# Minibinder variants against a nucleotidyltransferase-like protein

The target was a nucleotidyltransferase-like protein from Actinomycetota.

Target sequence: MYLPVDMDRVNEVLREHGVVFALVFGSHATGTAGDRSDVDLAVWSDRPIDDWALRGALPDIVDLLDLRRAPDGLAGRVAMEGIVVLDDQPTARIRWQAETRKRHLDEAFRRERFRQDFVRAHG

Starting binder sequence: MDEVSQAEIVEYGRRLQDRARSRRVKRTLRRRGYPAREVNTVSGIRRNPEALDPSSPAARRVIRALRRILAE

Computed backbone of the complex, before any changes:
């Protein structure tokens, strides 16, 4: 995965703000990024982040997602397709991924079962 | 007017979900010499509009810019 940012420097900034793991998702993670694509960067901290201060300290092509505040659908996408770029607490990252993937798959399973039950009942 | 409301910020967050629109806005701000912090405010409005303090100078500057760039 090629990123148009210095990830070592980005990771230094993330650590200064309490981020303990981070994943790249979206077009750079799936290999569909164009020349001017933003870097979608999902982060997890061990305490609340000053979201605006952190954004202000990052390169302007970094599109920050705070995983503590992420909607479940987006968190699920990050858990399923994200590439780890900072991993200072691997146990926390593994737990978050497992719980988020399980929740994401349970929701998809519930949605499919409802659709199948509806078709069976109505014919 | 100069006042910015939370509702206005949330509405711009909704409009900025269109990634082409978001990229165009950010490109325009860069061309006009806005600092990275204010360009990144566009991403913050898109990702977490409720966390932006409407009374902050950064909110006012960026929302005023959005009003002009995204005028209908």
């Amino acid at each position: 995965m090629y990123l148009p940012v210095d990830m070592d420097r980005v990771n230094e900034v993330l650590r200064e703000h309490g981020v303990v793991f981070a994943l790249v998702f979206g077009s750079h993670a799936t290999g569909t990024a164009g020349d001017r694509s933003d870097v979608d960067l999902a982060v997890w901290s061990d305490r609340p982040i000053d979201d605006w201060a952190l954004r202000g300290a990052l390169p302007d092509i970094v599109d920050l997602l705070d995983l503590r505040r992420a909607p479940d659908g987006l968190a699920g996408r990050v858990a399923m397709e994200g590439i780890v770029v900072l991993d200072d607490q691997p146990t926390a990252r593994i737990r978050w991924q497992a719980e988020t993937r399980k929740r994401h798959l349970d929701e998809a399973f519930r949605r499919e079962r409802f659709r199948q039950d509806f078709v069976r009942a109505h014919g | 007017m100069d006042e910015v409301s939370q509702a206005e910020i949330v509405e711009y967050g909704r409009r900025l979900q269109d990634r082409a629109r978001s990229r165009r806005v950010k490109r325009t701000l860069r061309r006009r010499g806005y600092p990275a912090r204010e360009v990144n405010t566009v991403s913050g409005i898109r990702r977490n509009p409720e966390a932006l303090d409407p009374s902050s100078p950064a909110a006012r500057r960026v929302i005023r810019a959005l009003r002009r760039i995204l005028a209908e």

All structures, and all judgments of whether a mutation strengthened, weakened or preserved binding, were computed rather than measured.

## Helix 2 and the patch around target W52

The R19E/R30Y mutant was built from the starting design and was predicted to be the far weaker binder. Both arginines sat in binder helix 2, where R19 formed a salt bridge with target D40, and R30 formed one with target D60 while also hydrogen bonding to its backbone. The mutant had no reliable bound pose. Losing positive charge opposite acidic residues was a likely cause, though neither mutation could be singled out.

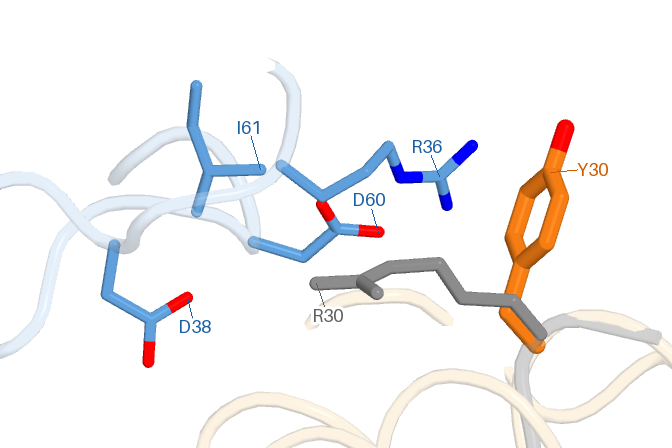
R30Y laid onto the earlier pose near target R36, D38, D60 and I61, with the old side chain gray, the new one orange and target residues blue. In every panel, a dashed line is a polar contact in that particular model; the text follows the consensus of the predictions, so the two can differ.

The T41M change, in helix 3, seemed to do nothing to predicted binding. Threonine packed against target W52, and the longer methionine did the same. The starting sequence remained the working design.

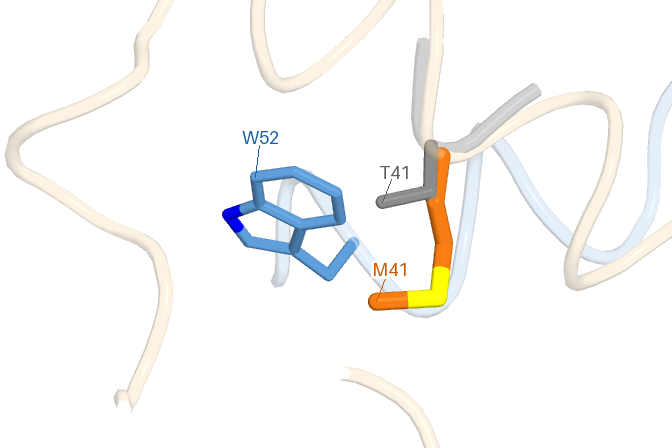
T41M beside target W52.

The K26D/A51M mutant was expected to bind more weakly than the working design. In helix 2, binder K26 had paired with target D38, while the backbone of binder A51, in a loop, hydrogen bonded to target W52. The mutant could not be placed with confidence. Aspartate may have repelled D38, or methionine may have crowded the loop.

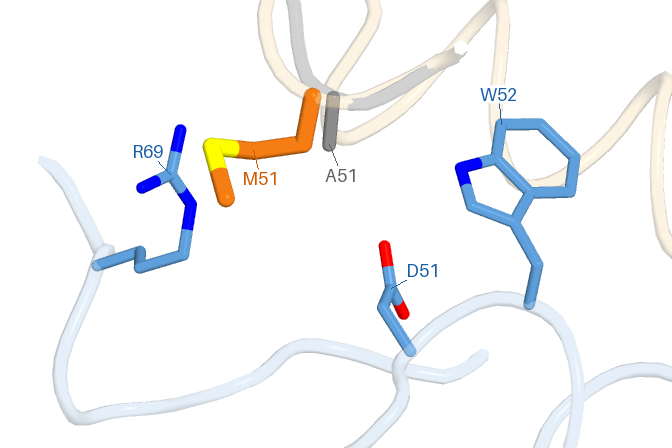
A51M laid onto the earlier pose, with target D51, W52 and R69.

According to the model, T41M/A51S probably raised affinity. Binder M41 kept the packing on target W52, and S51 hydrogen bonded to that tryptophan where alanine had offered only its backbone. Since T41M alone had been neutral, the small polar serine appeared to make the difference, either by itself or together with methionine. This mutant became the working design.

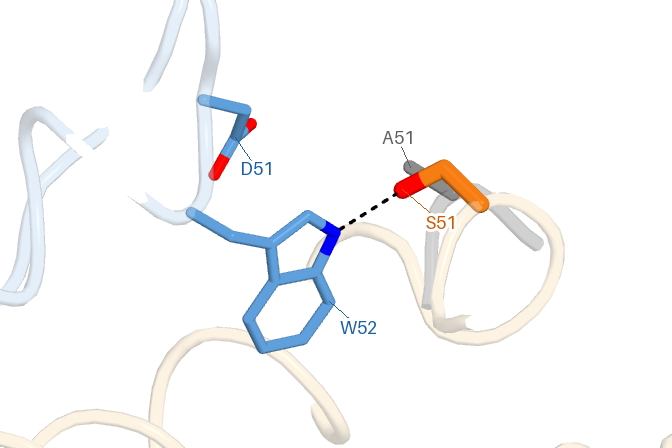
A51S beside target D51 and W52.

Introduced into this binder, R30D was a large setback for predicted binding. Arginine had held target D60 through a salt bridge, packing and a backbone hydrogen bond, whereas aspartate gave no dependable complex. A short, negative side chain presumably could not replace those contacts and was repelled by the acidic loop.

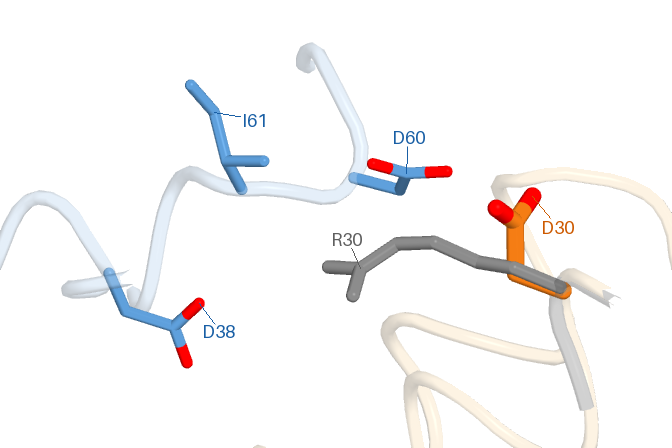
R30D laid onto the earlier pose, with target D38, D60 and I61.

## Helix 3 and its surroundings

The A36R/L52W mutant, made from the working design, was modelled as the much weaker binder. Binder A36, in helix 3, had only grazed target D60, and binder L52, in the following loop, had rested on target W52. No convincing pose emerged. Both mutations added bulk, so crowding at either site was plausible.

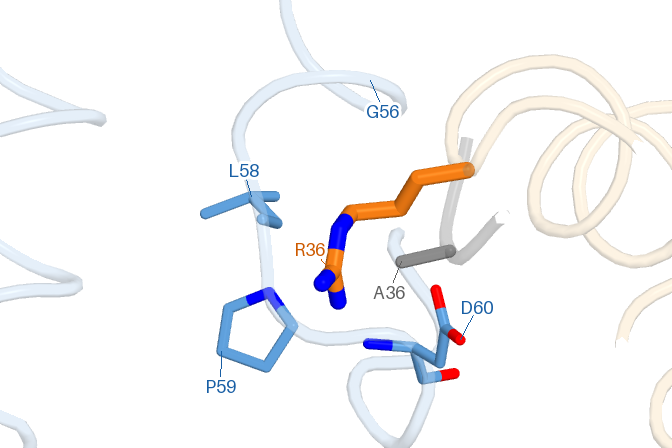
A36R near target G56, L58, P59 and D60.

The G44L/L52F change seemed to hurt predicted binding badly. Binder G44, in helix 3, had made only glancing contact with target W52 and R55, while binder L52 lay against the same tryptophan. The mutant's placement was uncertain. Glycine has no side chain and may have let the helix approach closely, but the phenylalanine could also have interfered.

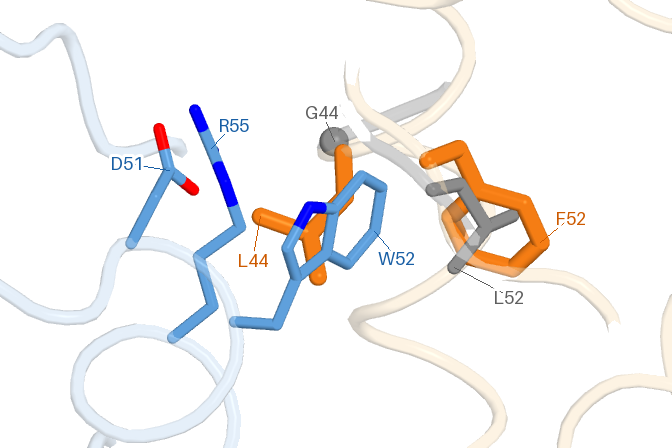
G44L/L52F laid onto the earlier pose, with target D51, W52 and R55.

The V25L mutant was expected to show weaker binding than the working design. Neither valine nor leucine at this helix 2 position kept up any contact with the target, so the contacts did not explain the result.

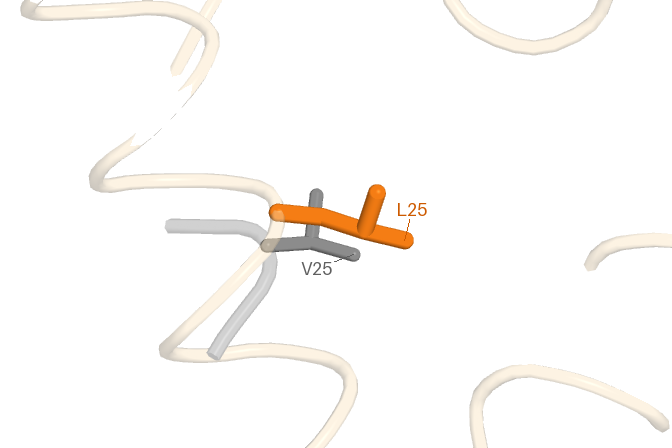
V25L, with no target residue close enough to be drawn.

## The surface around target R55 and D63

In the model, R46E/R47M probably lowered affinity sharply. Both helix 3 arginines had formed salt bridges with target D63, and R47 also paired with target D40 and leaned on target L65. The mutant lacked a trustworthy pose. Removing both positive charges and placing a negative one near D63 likely spoiled the match to this acidic surface.

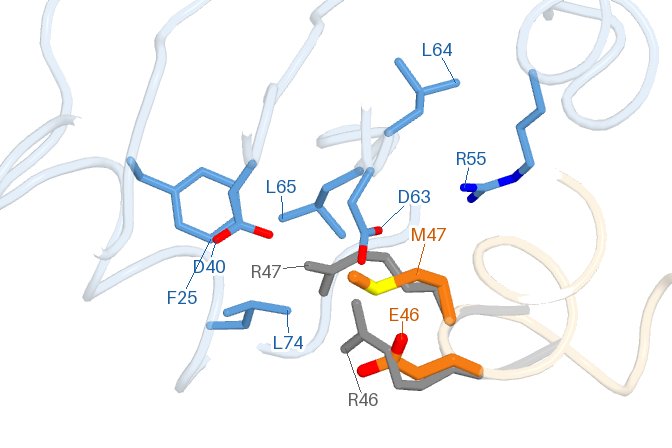
R46E/R47M laid onto the earlier pose, with target residues including D40, R55, D63 and L65.

On its own, G44M was a major setback for computed binding. Glycine had just brushed target W52 and R55, and with methionine the binder found no well-defined position. This isolated position 44 and supported the inference that a large side chain did not fit there.

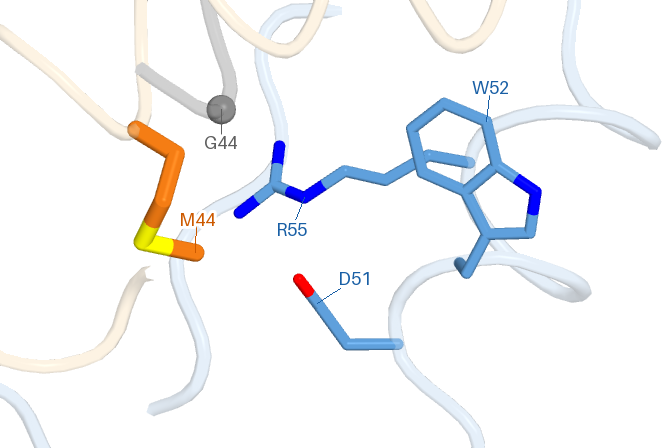
G44M near target D51, W52 and R55.

The R47S mutant was built from the working design and was predicted to be the stronger binder. It gave up arginine's salt bridges to target D40 and D63 and its packing on target L65, and serine instead hydrogen bonded to target R55. Elsewhere, binder K26 gained a salt bridge to target D63, binder S43 a hydrogen bond to target R55, and binder I45 packing on target W52, while binder K26 and N40 lost contacts with target D60. A small neutral residue may have suited the neighborhood of the positive R55 better than another arginine. R47S was carried forward.

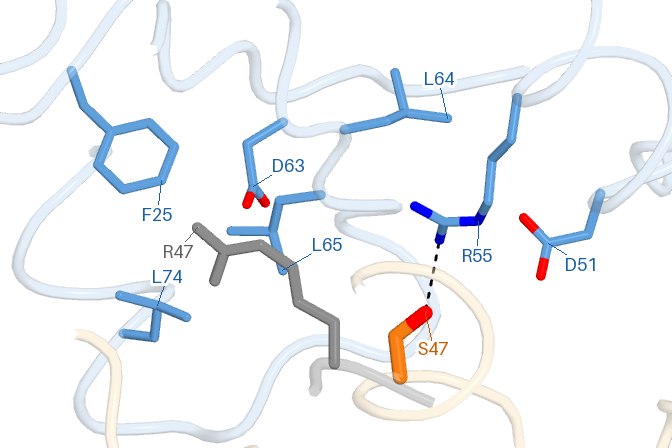
R47S among target residues including D51, R55, D63 and L65.

The I45L/L70A change appeared to do great harm to predicted binding. Binder I45, in helix 3, had packed against target W52, whereas L70, in helix 4, had no lasting target contact. No reliable complex was obtained. Leucine's different branching may have fitted the tryptophan poorly, or alanine may have loosened the binder's own fold.

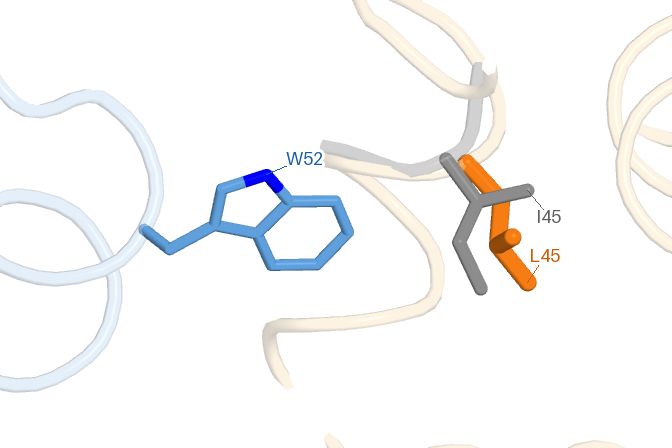
I45L beside target W52.

The S43W mutant was expected to bind more strongly than the working design. In helix 3, serine's hydrogen bond to target R55 gave way to tryptophan packing against target D63, a strand residue, and the pose shifted. Binder Q17 now met target P71, binder R19 met target R77, and binder R37 hydrogen bonded to the backbone of target G56. In exchange, R19 lost salt bridges to target D40 and D63, and binder R30 lost its hydrogen bond to the target D60 backbone. The gain may have come from the broad ring, the new seating, or both. S43W joined the working design.

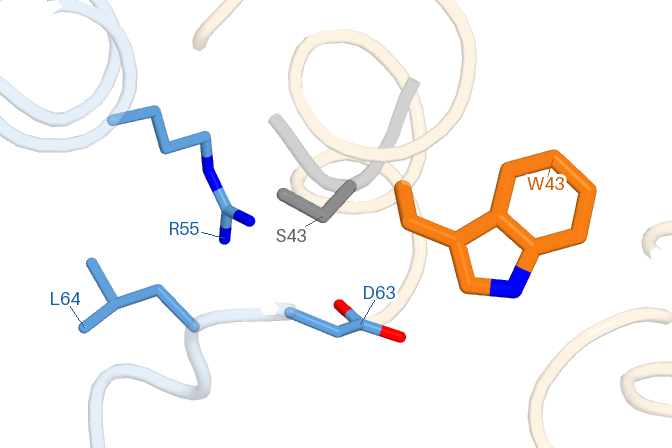
S43W near target R55, D63 and L64.

## Contacts with target W52, D38 and R69

By the model's estimate, S56E probably cut affinity severely. Binder S56, in the loop after helix 3, had nestled against target W52, and the mutant had no clear binding mode. A longer, charged side chain was presumably hard to accommodate beside the aromatic ring.

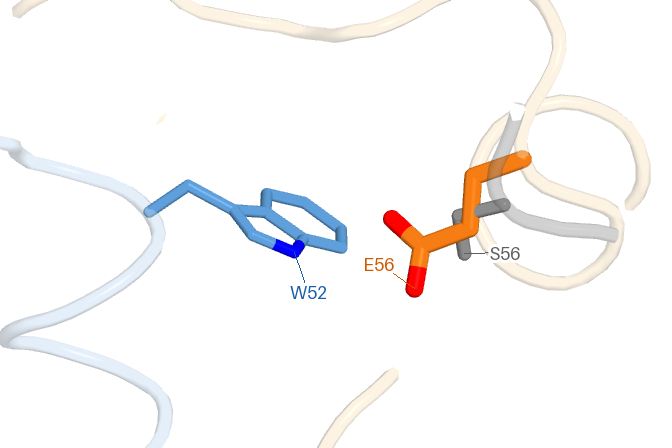
S56E laid onto the earlier pose beside target W52.

Placed in the working design, R30A was a heavy setback for predicted binding. By then binder R30 formed its salt bridge with target D38, and alanine left the binder without a credible pose. No negative charge had been added, which suggested that the arginine's own charge and reach mattered.

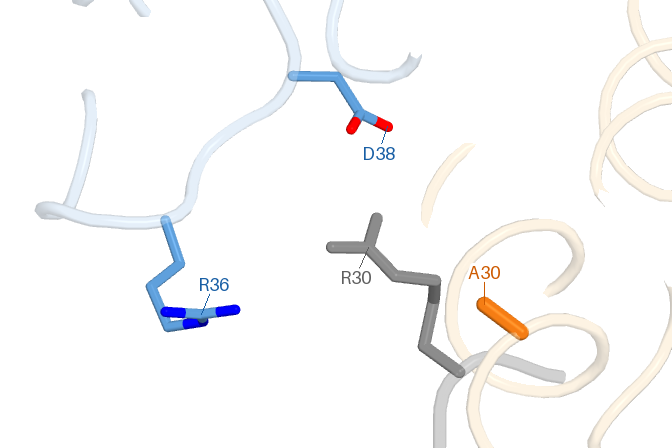
R30A near target R36 and D38.

The N48D mutant, also made from the working design, was computed to be the far weaker binder. Binder N48, just past helix 3, had lain against target R69, and the mutant could not be positioned reliably. That contact did not explain the loss, since aspartate might have paired with arginine. Repulsion from nearby target D51 was one possibility.

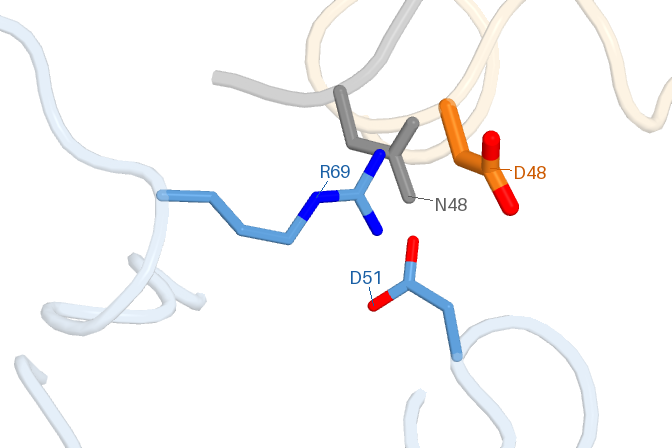
N48D near target D51 and R69.

## The interface as a whole

The best design was T41M/S43W/R47S/A51S. It was predicted to bind far better than the starting design, and its interface was modelled with confidence.

Final binder sequence: MDEVSQAEIVEYGRRLQDRARSRRVKRTLRRRGYPAREVNMVWGIRSNPESLDPSSPAARRVIRALRRILAE

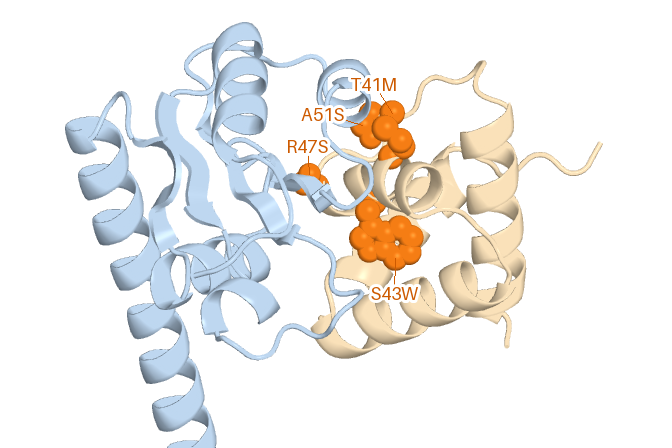
The final complex, with the target pale blue, the binder pale orange and side chains that differ from the start as orange spheres.

The predictions favored long, positive side chains facing the target's aspartates. In the final complex, binder K26 paired with target D38 and D63, R30 with target D38, R37 with target D60, and R46 with target D63. The evidence was clearest for R30. Position 47 was the exception, where serine outranked arginine despite the arginine's salt bridges.

Target W52 was surrounded by binder M41, L52, D53, S56 and A59, a mix of hydrophobic packing and short side chains. Nearby, the predictions favored glycine at binder position 44, neutral asparagine at 48 and serine at 51, the last tested only alongside M41. In the final pose, binder S47 and N48 lay against target R69, and S51 against target D51. Aromatic bulk was favored at position 43, against target D63.

The predictions argued against removing R30, enlarging G44, putting leucine at 25, or introducing acidic residues at 48 or 56. Larger aromatic residues at binder position 52 and charge reversals at 19, 26 and 46 also ranked poorly, though each was seen only in a double mutant.